Fitting a nanobody to a cyanobacterial acetyltransferase

A protein surface that mixes charged helices, aromatic side chains and exposed strand backbone asks several things of a binder at once. Greasy groups need covering, while polar groups that lose their water need new partners. Here that surface belongs to a ribosomal protein N-acetylase, an acetyltransferase from Cyanobacteriota, and the binder is a 126-residue nanobody. Every structure and binding effect below is predicted from modelled interfaces, not measured.

Target sequence: MRESEALRLQLRQFVAREIETPRLQLRQFKPDDAKELHRIYSHPDSLKYMSNEKPLLWEQTRAVIDSFTEHWKNHNFGVWAIVYKNNQTLIGHCGLKFLANTTEIQIGYLLFKSYWSIGLGTEAASAVLKYGFEIAQLEKIVAIAKPENIASRRVMEKIGMKYEKEAHYYDNDVVYYSIGREAYQLESMRLRFATQKANISSSIPLFLCLG

Starting nanobody: QVQLQESGGGLVQPGGSLRLSCAASGFPIERNAMYWVRQAPEKGLEWVSTISGTDGITYYKDSVKGRFTVSRDNAKNTLYLQMNSLKPEDAAQYYCAKLQVEFGPNGQSFQVKLYRGQGTQVTVSS

A model of the two together, with the target as the first chain:
Amino acid sequence: MRESEALRLQLRQFVAREIETPRLQLRQFKPDDAKELHRIYSHPDSLKYMSNEKPLLWEQTRAVIDSFTEHWKNHNFGVWAIVYKNNQTLIGHCGLKFLANTTEIQIGYLLFKSYWSIGLGTEAASAVLKYGFEIAQLEKIVAIAKPENIASRRVMEKIGMKYEKEAHYYDNDVVYYSIGREAYQLESMRLRFATQKANISSSIPLFLCLG
Amino acid sequence: QVQLQESGGGLVQPGGSLRLSCAASGFPIERNAMYWVRQAPEKGLEWVSTISGTDGITYYKDSVKGRFTVSRDNAKNTLYLQMNSLKPEDAAQYYCAKLQVEFGPNGQSFQVKLYRGQGTQVTVSS
């Protein structure tokens, strides 16, 4: 029974490009998400994270969903809608996109503020990182933040990323964090050994051992 | 790099027709939602029409529905706006547009950049 559910979950992640975590469902955006996403992006608590600190026009929110959807058609990675399982509410986005005009792939997310500080950002980002290395077979994932954004930097550190350098992107000085596939694999092996020490199975799939 | 170039504007009488073109480069229009927007003197940008990237489904502002038709030629990477039964209130600078979504300079931030061309002027006078 438990093995059958684990296999079904793994097939769903591979085929449908969806991710399940204890509290979240990460799924593809759909057109019907536009109304709730617009509300999230236009809320005063979100504005400082939006372009020019102004709400998007309705048409711009629809275009964001189209952009996320189209990216998935061209690549085996992209941006997920984050759904909180407890109440089936869309609460933000998390995913992978190219960093500016480079070939580097960055992780980013935005959650509605009422869902901050209970570990959901880390939970989503950890799951996306695992997908990027294990399913999408990426070589390196990066993240940037303004130096004063301690909360974002702590999420980067909690998911295993390491400070690499200072850089300049989007007209801002930023800190640049990264994690490579080898470092990710070593950390996944360490967690698997810790799980074996505390429990039973030696055959747990990598994506079940992360976090 | 993303570039958009509009053409086909001009002077017409009320009830007349124009066909606007938008040559795109740096990205495939068939994989991106594309927009026509317009700006009349002393007014902000006004959305006119959308064609979705994947499904090609079209959307129109109510005041132009039935009179304007957005279309594209994916082989030429060109967007069109056929404007029929033009009214004085349709006079504006017309732009085609693409939105680029990027994660911003902060891991929790995100930017929406508007790309548009120089525009093409549509003038309707009796």

Residues are numbered sequentially along each chain, not by an antibody scheme. The nanobody's third binding loop, CDR3, supplies most of the starting contacts, while CDR1 and CDR2 meet the target helix carrying Glu70 and Asn74. Each mutant is made from, and compared with, the best design so far, called the reference.

The F103S substitution changes a CDR3 phenylalanine that lies against target Val79 and the strand segments Gly95 to Lys97 and Gln106 to Gly108. Under F103S, predicted affinity moves downward, and Phe103 stays. The mutant cannot be placed reliably on the target, so its contacts are unknown. Serine is presumably too small and polar to cover the surface beneath the ring.

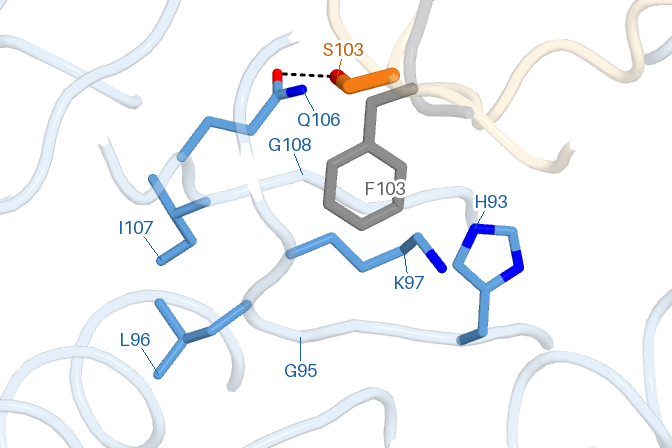
F103S, with the old side chain gray, the new one orange and target residues, including Gly95, Lys97 and Ile107, blue. Only one of the repeated predictions is pictured each time, with dashes for its possible hydrogen bonds; the description keeps to bonds found in a majority of the models.

P105H replaces a CDR3 proline that touches target Tyr170 and Asn172 and shares a backbone hydrogen bond with Lys146. In the model, this mutant's engagement with the target likely fades, so proline remains. No trustworthy bound arrangement emerges, leaving no contacts to explain the result.

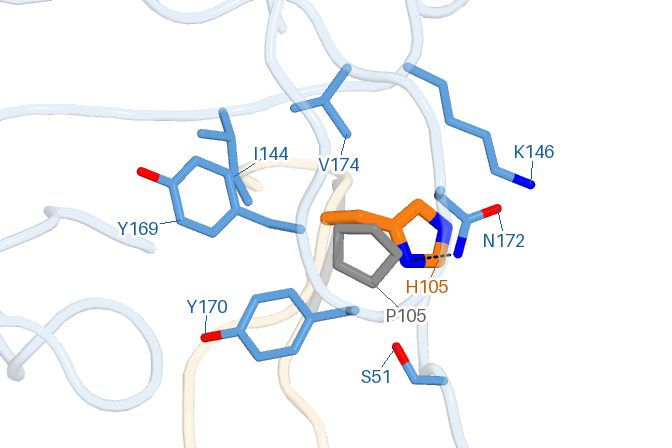
P105H beside target Lys146, Tyr170 and Asn172.

Q108M alters a CDR3 glutamine that rests against target Tyr49 and Tyr109 and hydrogen bonds to the latter. According to the prediction, the mutant binds about as well as the reference, which is kept. Methionine still touches Tyr109 but gives up Tyr49 and the hydrogen bond, suggesting that this bond adds little on balance.

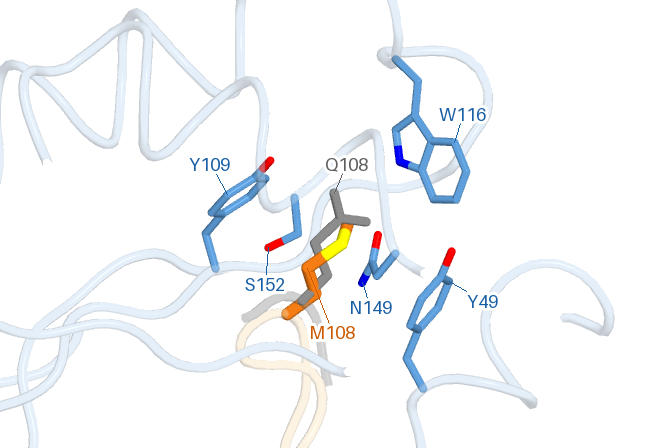
Q108M beside target Tyr49, Tyr109 and Trp116.

In CDR1, A33V enlarges an alanine that only grazes target Asp66. Once A33V is made, the binder is expected to grip the target far more tightly, and this mutant becomes the reference. Valine settles against target Asp66 and Glu70, one helical turn apart. In neighbouring CDR2, the Gly53 backbone gains a hydrogen bond to target Glu70 and Asp55 forms a salt bridge with target Lys73, although CDR3 loses hydrogen bonds from Phe103 and Gln108. Even acidic residues have hydrocarbon stems, and valine probably fills a gap against them, helping to seat both loops on the helix.

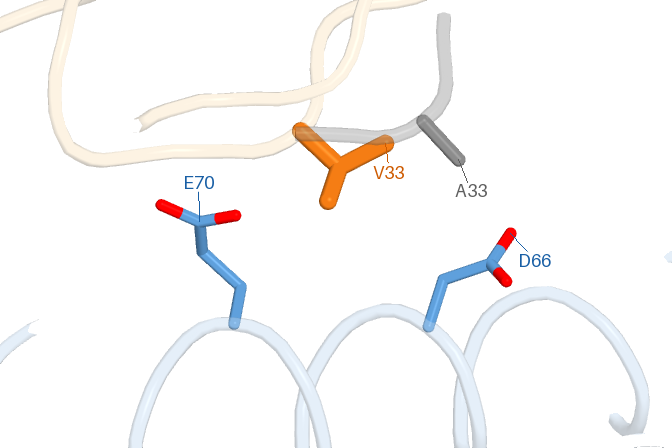
A33V beside target Asp66 and Glu70.

P105W puts tryptophan in place of the proline, which now leans on target Lys146, Tyr170 and Asn172. Relative to the reference, P105W is predicted to bind worse, and it is set aside. The binder shifts, and the indole enters a different, largely hydrophobic pocket that includes target Ile107, Tyr109, Val155 and Met156. New backbone bonds form to Tyr109, but binder Val101, Glu102 and Asn106 lose contacts. The rearrangement may cost more than burying the ring repays.

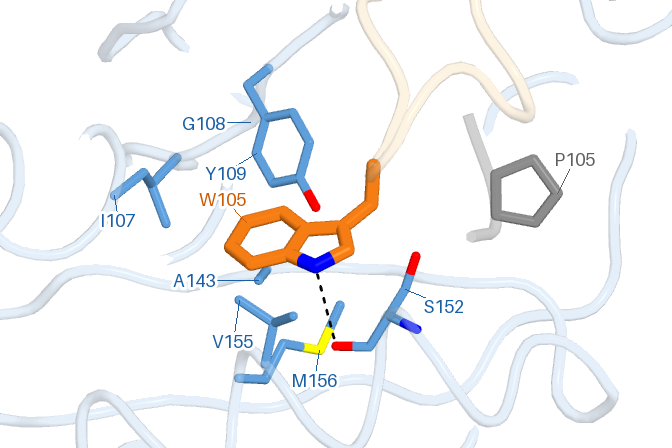
P105W, with the old binder laid onto the new pose, beside target Tyr109, Val155 and Met156.

E102Y exchanges a CDR3 glutamate that touches and hydrogen bonds to target Tyr170. In the model, the substitution leaves the association essentially unaltered, and Glu102 is retained. Tyrosine lies against target Ala100 and Tyr170 without that bond, and binder Asn106 rearranges its hydrogen bonds. Added surface contact plausibly offsets the polar losses.

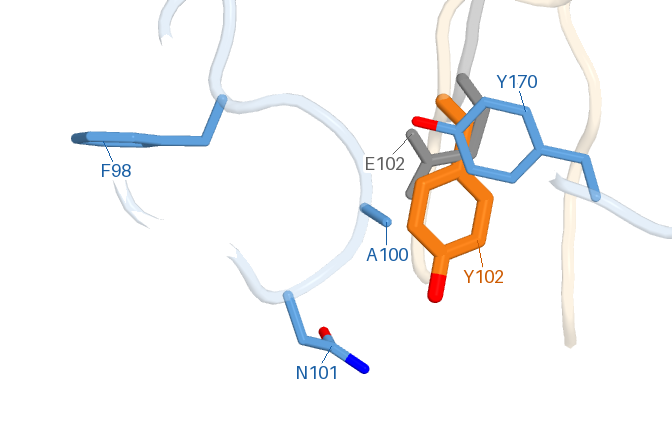
E102Y beside target Ala100 and Tyr170.

V101D changes a CDR3 valine that nestles among target Val64, Phe68 and Lys97, with its backbone bonded to Lys97. Under V101D, computed affinity drops, so valine stays. Aspartate makes only glancing contact with target Lys97 and Tyr170, and binder Glu102 loses its hold on Tyr170. Stripping water from a carboxylate beside nonpolar side chains is costly, and the nearby lysine apparently does not compensate.

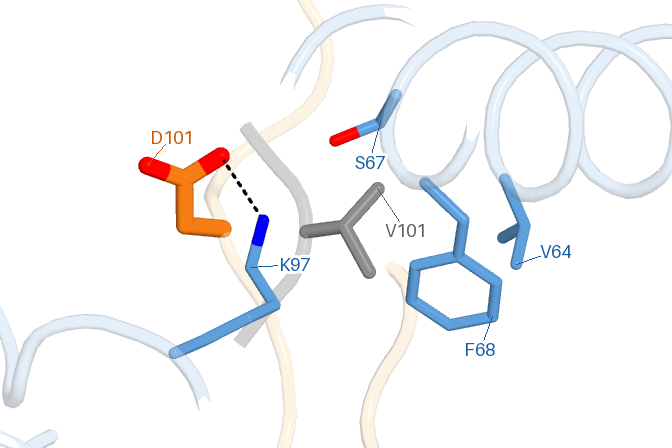
V101D beside target Val64, Phe68 and Lys97.

G107I adds a side chain where CDR3 meets target Tyr109 and Ile144 through backbone hydrogen bonds alone. The mutant's engagement with the target is predicted to intensify, and it becomes the reference. Those bonds survive, while the new isoleucine reaches the target's own Ile107, along with Tyr109, Ala143, Ser152, Val155 and Met156. This is the pocket that tryptophan entered from binder position 105. Position 107 seems able to bury hydrocarbon there with the backbone pairing intact, though some hydrogen bonds are traded elsewhere.

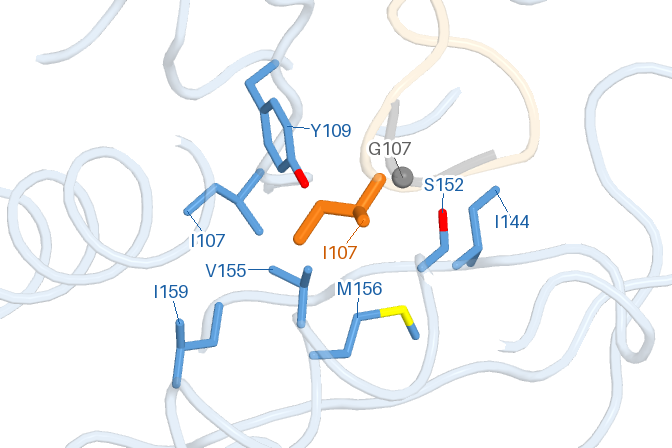
G107I beside target Ile107, Tyr109, Val155 and Met156.

V33E introduces an acid where the CDR1 valine rests on target Asp66. This mutant is predicted to bind worse than the reference, and it is dropped. Glutamate merely brushes target Glu59 and Ala63. Binder Tyr35, Trp47 and Thr54 lose contacts along the helix, although Arg31 gains a salt bridge to target Glu70. Lost valine packing is a likely cause, perhaps compounded by repulsion from the acidic helix.

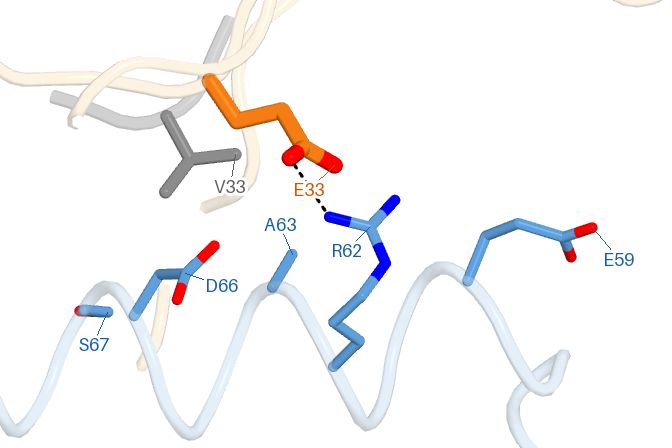
V33E beside target Glu59, Ala63 and Asp66.

S52T adds a methyl group to a CDR2 serine at the fringe of target Asp66. With S52T made, the binder should grip about as tightly as the reference in the model, and serine is kept. Threonine is just as marginal a contact, so the methyl probably finds nothing to cover.

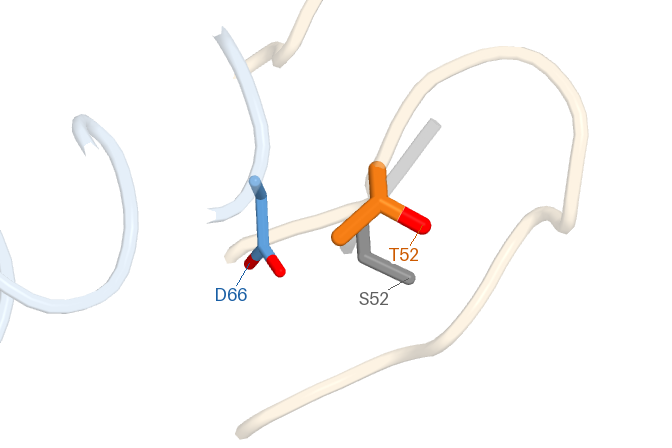
S52T beside target Asp66.

D55G removes the CDR2 side chain that forms a salt bridge with target Lys73. Relative to the reference, it weakens the predicted association, so Asp55 stays. Glycine makes no lasting contact, and a new salt bridge between binder Lys113 and target Asp171 evidently falls short of compensating. The lost charge pair is the simplest explanation, though glycine may also loosen the loop.

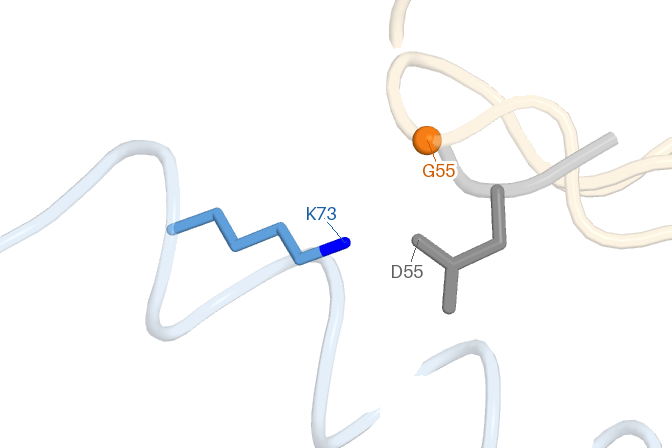
D55G beside target Lys73.

P105M replaces the proline while it touches target Lys146 and Asn172 and pairs with the backbone of Ala145 and Lys146. Under P105M, modelled affinity hardly moves, and the reference stands. Methionine reaches target Ile107, Tyr109, Ala143, Val155 and Met156, and the loop forms new backbone bonds, while binder Phe103 loses some strand contacts. Because binder Ile107 already uses this pocket in the reference, the change may simply trade one comparable arrangement for another.

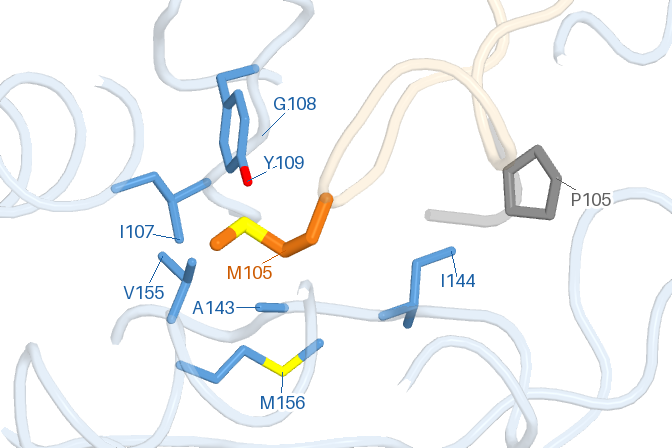
P105M, with the old binder laid onto the new pose, beside target Tyr109, Ile144 and Met156.

L114V shortens a leucine late in CDR3 that has no consistent contact with the target. Engagement is expected to intensify, and the substitution is carried forward. Valine only skims target Gln60, while binder Leu99 gains contact with Gln60 and loses it with Ala63. These contacts do not clearly explain the gain, which may arise indirectly from the shape of the loop.

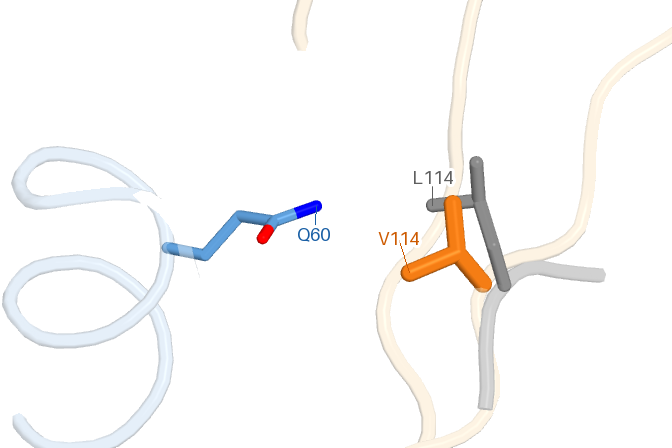
L114V beside target Gln60.

V33K brings a positive charge to the CDR1 position where valine now touches target Ala63 and Asp66. The prediction has this mutant binding worse than the reference, so valine remains. Lysine lies against Asp66 and forms a salt bridge with it, but no longer touches Ala63. Since both charges fare worse than valine, a compact nonpolar fit seems to matter more here than charge pairing.

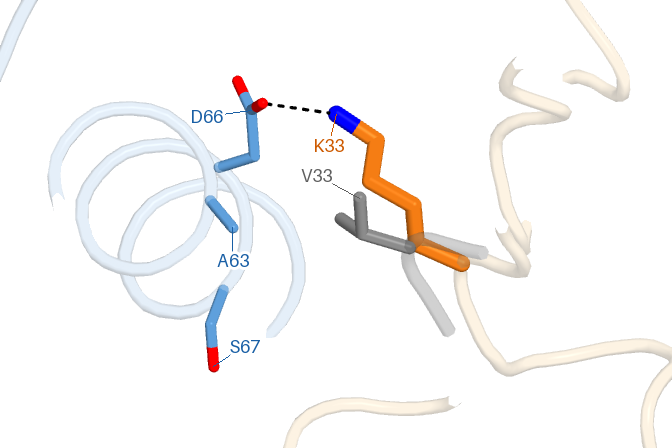
V33K beside target Ala63, Asp66 and Ser67.

P105L puts leucine in place of the proline, still beside target Lys146 and Asn172 and bonded to the backbone of Ala145 and Lys146. Relative to the reference, P105L is predicted to bind better, and it is adopted. Leucine keeps the Ala145 bond and rests against target Tyr170 and Asn172. Binder Val33 and Tyr35 gain helix contacts, while binder Ile107 gives up some of its pocket contacts. Unlike tryptophan and methionine, leucine stays near the proline's site, which may let it add nonpolar contact without rerouting the loop. The substitutions at this position were made on different references, so the comparison is tentative.

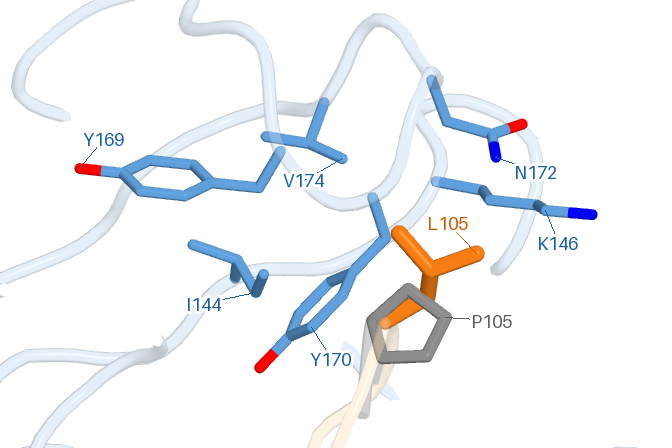
P105L beside target Lys146, Tyr170 and Asn172.

S52T is tried on this new reference, where the serine sits just within reach of target Glu70. It does not appreciably alter the computed grip, and Ser52 stays. Threonine touches Glu70 just as faintly, consistent with a position at the rim of the interface.

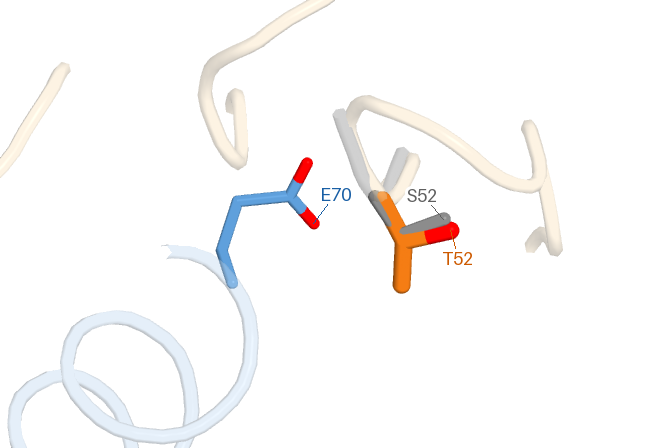
S52T beside target Glu70.

The best design of the series carries A33V, P105L, G107I and L114V. It is predicted to bind far better than the start, with a confidently modelled interface.

Final nanobody: QVQLQESGGGLVQPGGSLRLSCAASGFPIERNVMYWVRQAPEKGLEWVSTISGTDGITYYKDSVKGRFTVSRDNAKNTLYLQMNSLKPEDAAQYYCAKLQVEFGLNIQSFQVKVYRGQGTQVTVSS

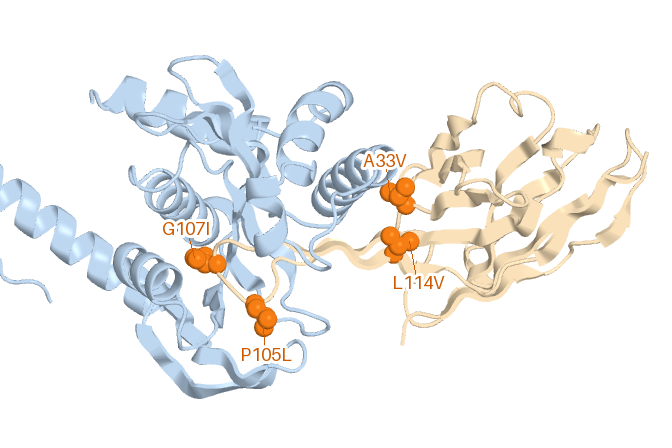
The final complex, with the target pale blue, the binder pale orange and the side chains from A33V, P105L, G107I and L114V as orange spheres.

Against this target, the predictions favor a CDR3 that pairs with the target's backbone while placing nonpolar side chains on separate patches. That means valine at 101 against target Val64 and Phe68, phenylalanine at 103 across the strands, leucine at 105 beside target Tyr170, and isoleucine at 107 against target Val155 and Met156. Binder Phe110 also sits among target aromatics, though no mutant tests it. Valine is preferred to leucine at 114 for reasons that remain unclear. Along the charged helix, the models favor a compact valine at binder position 33 and an aspartate at 55 to meet target Lys73.

Binder positions 52, 102 and 108 tolerate the substitutions tried without predicted benefit. The changes to avoid are long charged side chains at 33, an acid at 101, loss of the ring at 103 or the carboxylate at 55, and histidine or tryptophan at 105.